# Recognizing an aromatic patch with a charged rim

The target, a bacterial polyhydroxyalkanoic acid system protein, poses a problem of mixed chemistry. Its site sets aromatic rings, leucine and proline beside arginine and lysine, so a partner meets groups that shun water next to groups that are costly to dehydrate. The binder is a helical miniprotein of 74 residues. All structures and binding outcomes here are computed, not measured.

Target sequence: MEKIIERKLEAGSSIKLQEKLDSRMNELKKKFGGEEMSYYWGQEKKKLMIKSRYFTGEIHLTPKSLQMWIDIPFLFRPFKGKVVTELTNEINSIVNNGENYENTQQAV

Starting binder: SEIEELIEQIEEFLDNGDIEAAIAVIEEYIKSSDDEPLLEVAVEYAKMLLIFAPDDEDEEEAEKVLEKIEKKLQ

Each variant applies several swaps to the baseline, the best binder so far, and is compared with it.

## 1. E11N+Y45L+L49W

Binder E11 forms a salt bridge with target R77. Binder Y45 hydrogen-bonds to the target's L75 backbone and, like L49, touches its F79. The swaps greatly weaken predicted affinity, and no reliable bound arrangement emerges. Lost polar links or the bulk of tryptophan may be responsible.

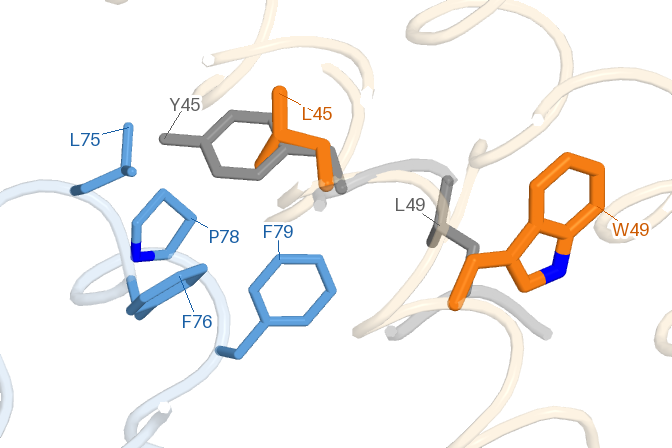
Y45L+L49W beside target L75, F76, P78 and F79, with old side chains gray, new ones orange and target residues blue. Each close-up shows one of several predicted models, with close polar atoms joined by dashes; some don't hold up in repeat predictions, and the text doesn't count them.

## 2. V41M+E44L+F52Y

Binder V41 touches target L75, E44 pairs with target R53, and F52 nestles among target F32, F79, K82 and V83. The computed verdict is far worse, with the docking uncertain. Leucine cannot keep the salt bridge, and the added hydroxyl may be costly to bury.

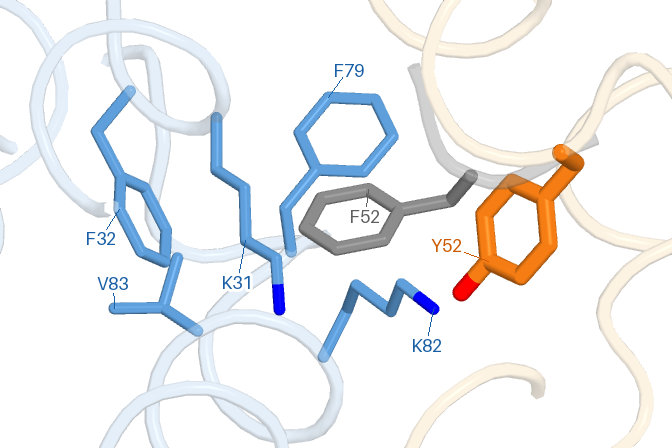
F52Y beside target K31, F32, F79, K82 and V83.

## 3. E11R+Y45A+F52M

Binder E11, Y45 and F52 meet the target around R77, L75 and F32, respectively. Predicted binding deteriorates sharply versus the baseline, leaving no trustworthy geometry. Arginine may repel target R77, while the other swaps remove aromatic surface.

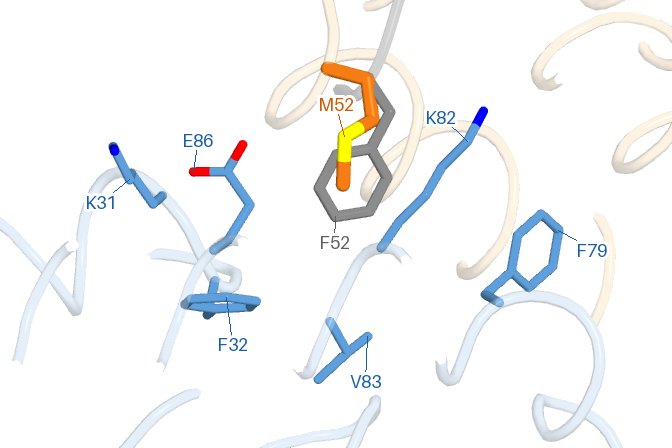
F52M beside target F32, F79, K82 and V83.

## 4. I10L+Y45F+K47F

Binder I10 touches target P78 and F79, Y45 bonds to the target backbone, and K47 lies near the like charge of target R53. For predicted binding, the combination is detrimental. F47 reaches target Y54, but L10 loses target F79, and F45 loses both the hydrogen bond and target F76. Those losses plausibly outweigh any relief from repulsion.

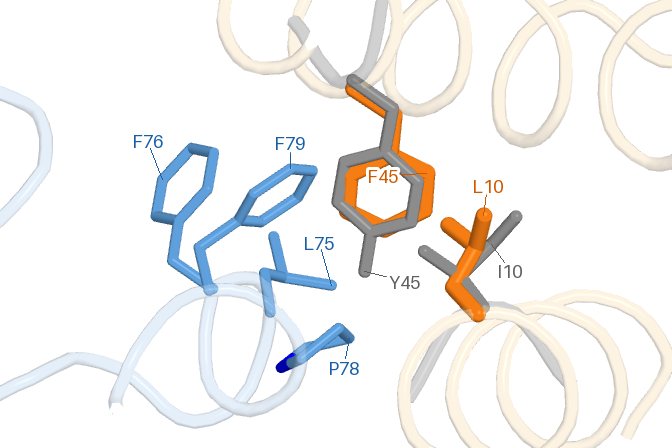
Y45F+I10L beside target L75, F76, P78 and F79.

## 5. I7M+I23V+M48L

Binder I7, in helix 1, touches target F74, L75 and P78. M48, in helix 3, meets target Y54, F76 and F79, while I23 makes no lasting contact. With these swaps, predicted binding improves, and the variant becomes the baseline.

M7 and L48 keep the same partners. Binder E44 gains target Y54, and F52 loses target F79. Flexible methionine may follow the target's surface better, or leucine may seat more firmly among the rings, but the contacts do not settle which swap helps.

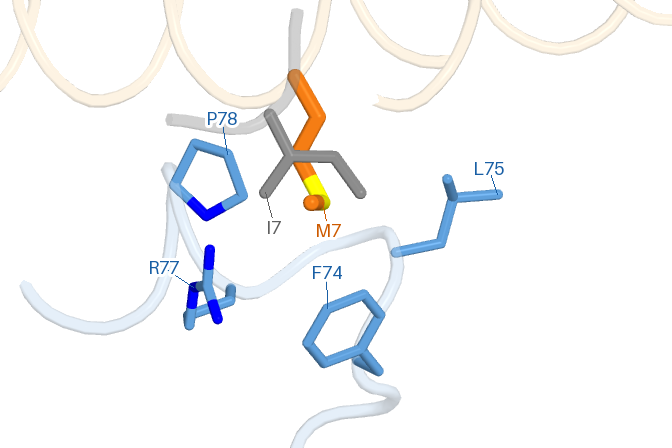
I7M beside target F74, L75, R77 and P78.

## 6. M7Q+Y45L+F52L

Binder M7 covers target F74, L75 and P78, Y45 holds the target backbone, and F52 meets target F32, K82 and V83. What the swaps do is reduce predicted binding severely. No dependable complex results, perhaps because a nonpolar contact turns polar as both rings disappear.

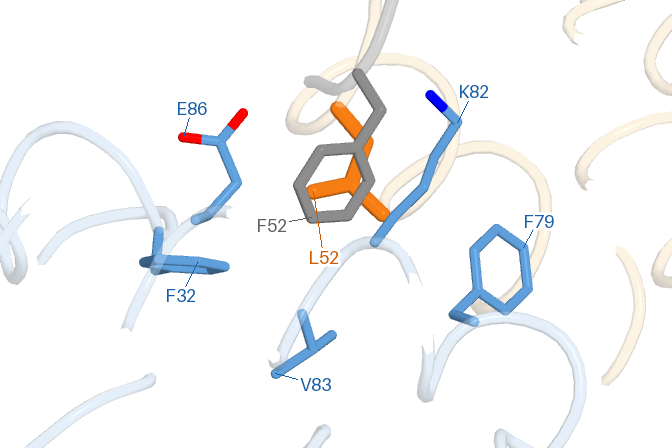
F52L beside target F32, F79, K82 and V83.

## 7. E44N+K47R+L48T

Binder E44 now bonds to target R53 and Y54, K47 grazes that tyrosine, and L48 sits among the target's rings. Expected affinity falls steeply, and the binder's placement is unresolved. Asparagine lacks the charge, and threonine is probably too small and polar for this cluster.

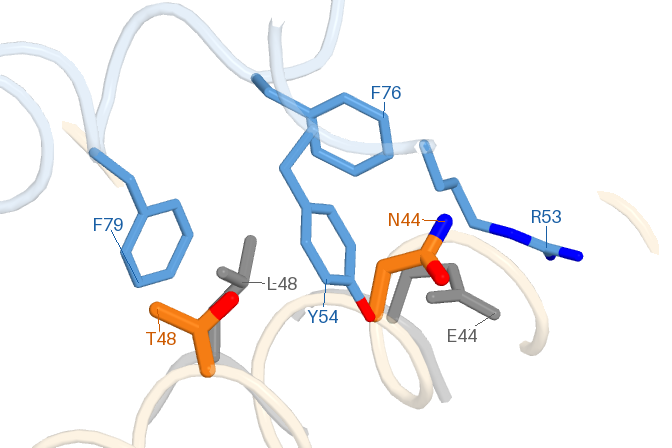
E44N+L48T overlaid on the baseline pose, with target R53, Y54, F76 and F79.

## 8. E11Y+K47Y+F52L

Binder E11 pairs with target R77, K47 brushes target Y54, and F52 rests against target F32, K82 and V83. The prediction is far worse, with no credible docking. Losing the salt bridge along with the phenyl ring is a possible cause.

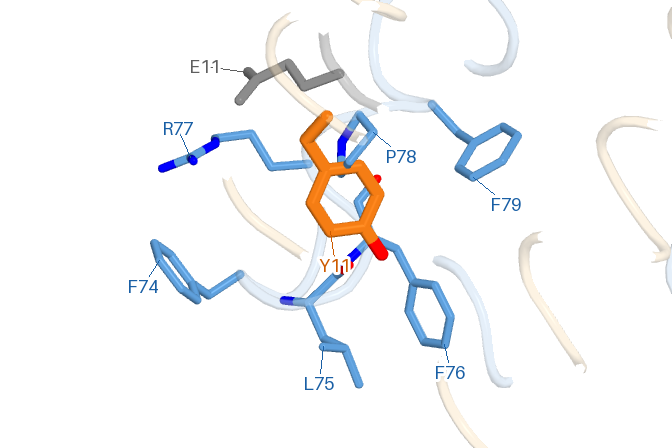
E11Y overlaid on the baseline pose, with target F74 through F79.

## 9. L14M+V41S+L48F

Binder L14 touches target P78 and F79, V41 touches target L75, and L48 meets target Y54, F76 and F79. Modelled binding deteriorates greatly versus the baseline. F48 trades target F76 for K82 and V83, M14 trades target P78 for K82, and S41 only skims its partner. Binder E44 also loses its hydrogen bond to target Y54, suggesting that the interface shifts, perhaps around the larger ring.

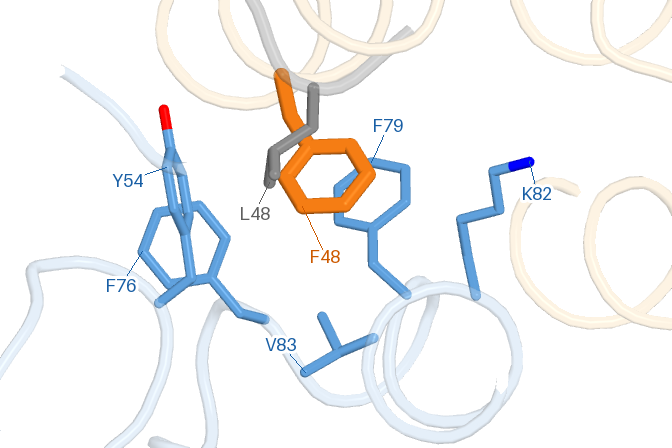
L48F beside target Y54, F76, F79, K82 and V83.

## 10. E4M+E44D+K64A

Binder E4 and K64 have no persistent partners. E44 bonds to target R53 and Y54 but also lies near the target's acidic E36. For predicted binding, the swaps are beneficial, and all pass into the baseline.

M4 reaches target F74, while A64 stays out of contact. The shorter D44 keeps the salt bridge and hydrogen bond without approaching target E36. Added nonpolar contact and reduced repulsion may both contribute.

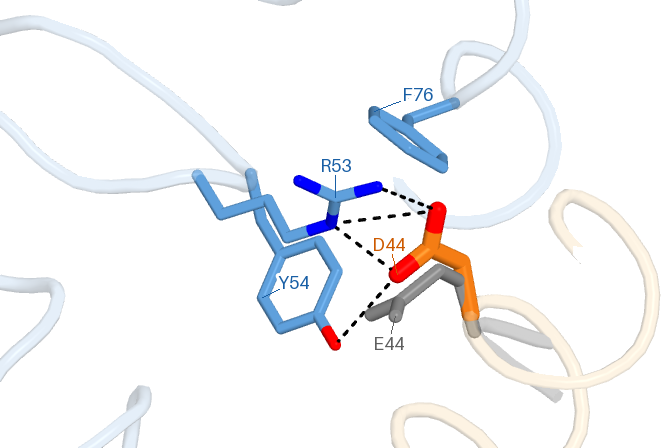
E44D beside target R53, Y54 and F76.

## 11. I19E+Y45G+L48M

Binder I19 grazes target K82, while Y45 and L48 both lean on target F76 and F79. With these swaps, predicted binding weakens drastically, and the complex is ill defined. Methionine serves at 48 in the starting binder, so suspicion falls more on glycine, which removes the ring and can destabilize a helix.

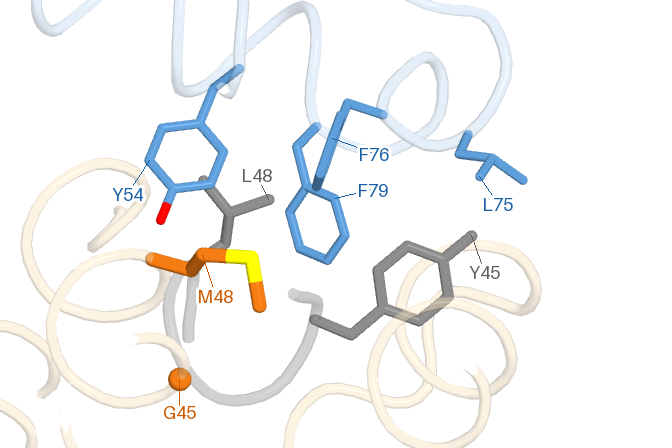
L48M+Y45G beside target Y54, L75, F76 and F79.

## 12. I3L+E11S+F52W

Binder I3 brushes target L75, E11 pairs with target R77, and F52 meets target F32, K82 and V83. The effect is a large drop in predicted binding. L3 settles against target L75 and W52 adds target F79 and E86, but S11 lacks the salt bridge and D44 loses its hydrogen bond. Broader contact apparently fails to repay those losses.

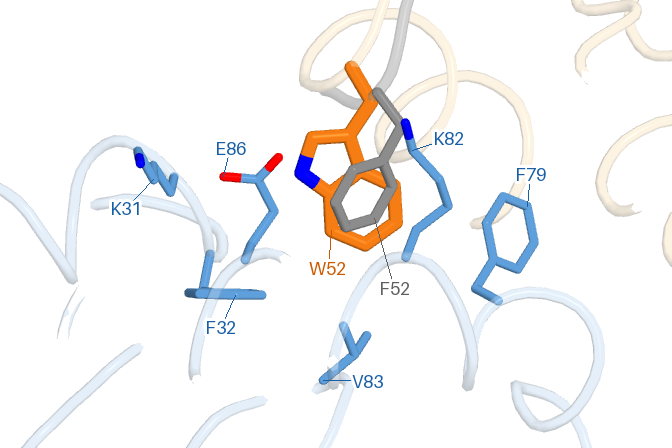
F52W beside target F32, F79, K82, V83 and E86.

## 13. E11V+D44Y+L48I

Binder E11 and D44 pair with target R77 and R53, and L48 occupies the aromatic cluster. The swaps greatly weaken expected affinity, and no convincing bound structure appears. Removing both acids is a likely cause, which obscures isoleucine's own effect.

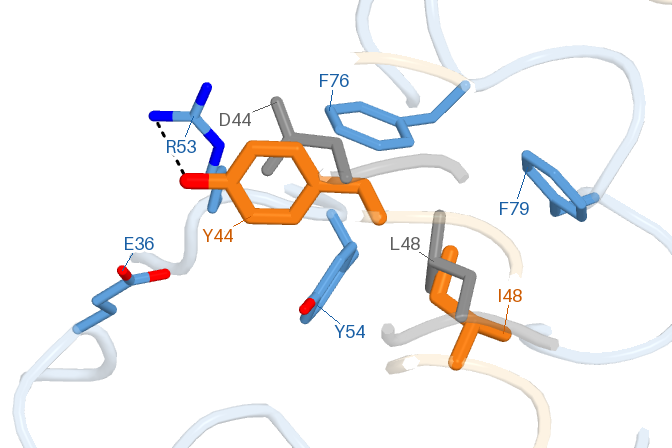
D44Y+L48I beside target E36, R53, Y54, F76 and F79.

## 14. E11P+L14Y+K47L

Binder E11 and L14 span target R77 through F79, and K47 skims target Y54. The computed call is far worse, with no clear binding mode. Proline removes the charge and, lacking a backbone NH, may distort helix 1.

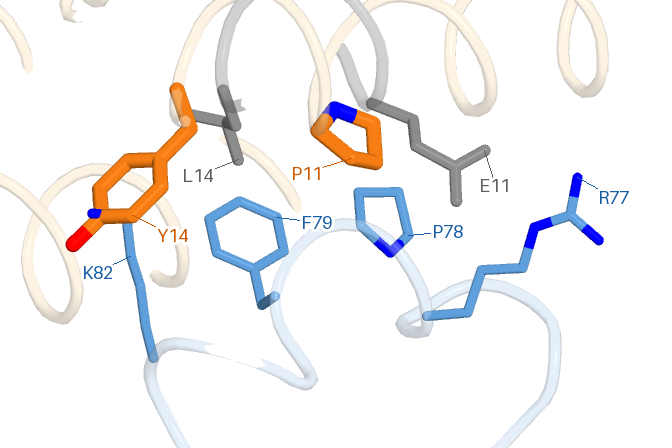
E11P+L14Y overlaid on the baseline pose, with target R77, P78, F79 and K82.

## 15. L14V+V41F+D44N

Binder L14 touches target P78 and F79, V41 now only grazes target L75, and D44 bonds to target R53 and Y54. Predicted binding deteriorates versus the baseline. N44 loses both polar links, V14 trades target P78 for K82, and F41 engages target L75 and F76. The new ring may offset part of the cost.

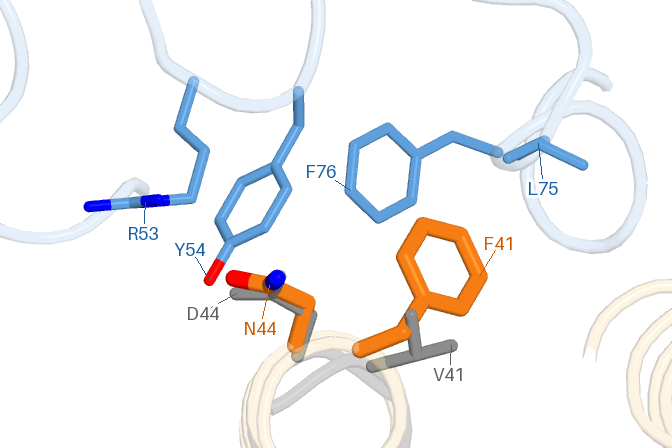
D44N+V41F beside target R53, Y54, L75 and F76.

## 16. E11I+D44N+I51M

Binder E11 and D44 hold the target's arginines, and I51 lies against target K31 and F32. For modelled binding, the combination is strongly detrimental. The new contacts cannot be trusted, but the missing negative charges again offer an explanation.

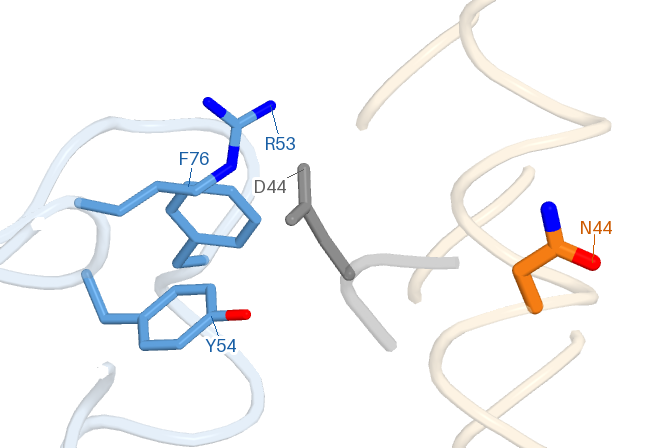
D44N overlaid on the baseline pose, with target R53, Y54 and F76.

## 17. I10V+L48G+I51L

Binder I10 touches target P78 and F79, L48 meets target Y54, F76 and F79, and I51 meets target K31 and F32. With these swaps, predicted binding weakens greatly. V10 and G48 keep only glancing contacts, and target Y54 gains binder L51 but loses D44. The smaller residues probably leave the center underfilled.

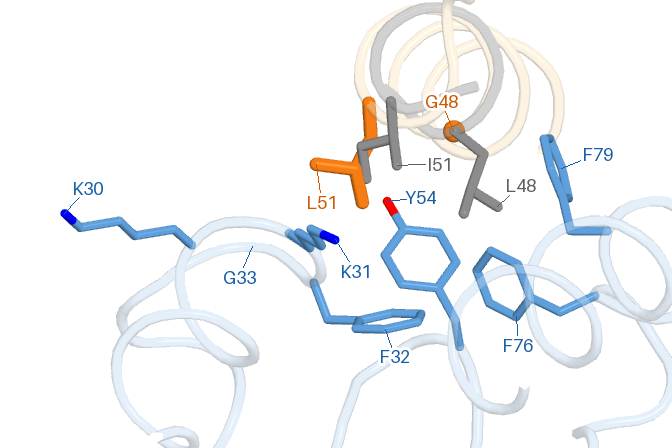
I51L+L48G beside target K31, F32, Y54, F76 and F79.

## The resulting binder

The best design is variant 10, which carries E4M+I7M+I23V+E44D+M48L+K64A and is predicted to bind far better than the start.

Final binder: SEIMELMEQIEEFLDNGDIEAAVAVIEEYIKSSDDEPLLEVAVDYAKLLLIFAPDDEDEEEAEAVLEKIEKKLQ

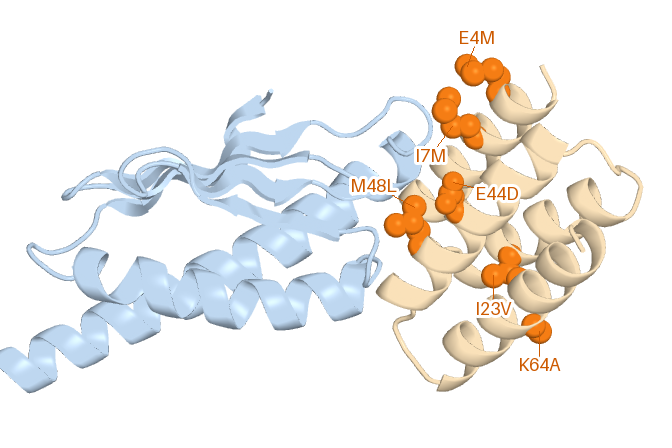
The final complex, with the target pale blue, the binder pale orange and side chains that differ from the start as orange spheres.

## What the target asks of a binder

Because swaps always come in groups, preferences at single positions are inferences. The predictions favor a fitted nonpolar face built from helices 1 and 3. Binder M4, M7, I10 and L14 cover target F74, L75, P78 and F79. A medium-sized side chain, L48, fits among target Y54, F76 and F79, with L49 alongside. Binder I51 and F52 extend the face to target K31, F32, K82 and V83.

Around that face, they favor matched polar groups: glutamate at binder position 11 for target R77, aspartate at 44 for target R53 and Y54, and tyrosine at 45 for the target's L75 backbone. They disfavor combinations that remove either acid, replace binder Y45 or F52, or put a tiny, polar or aromatic residue at 48, even when new contacts appear in exchange.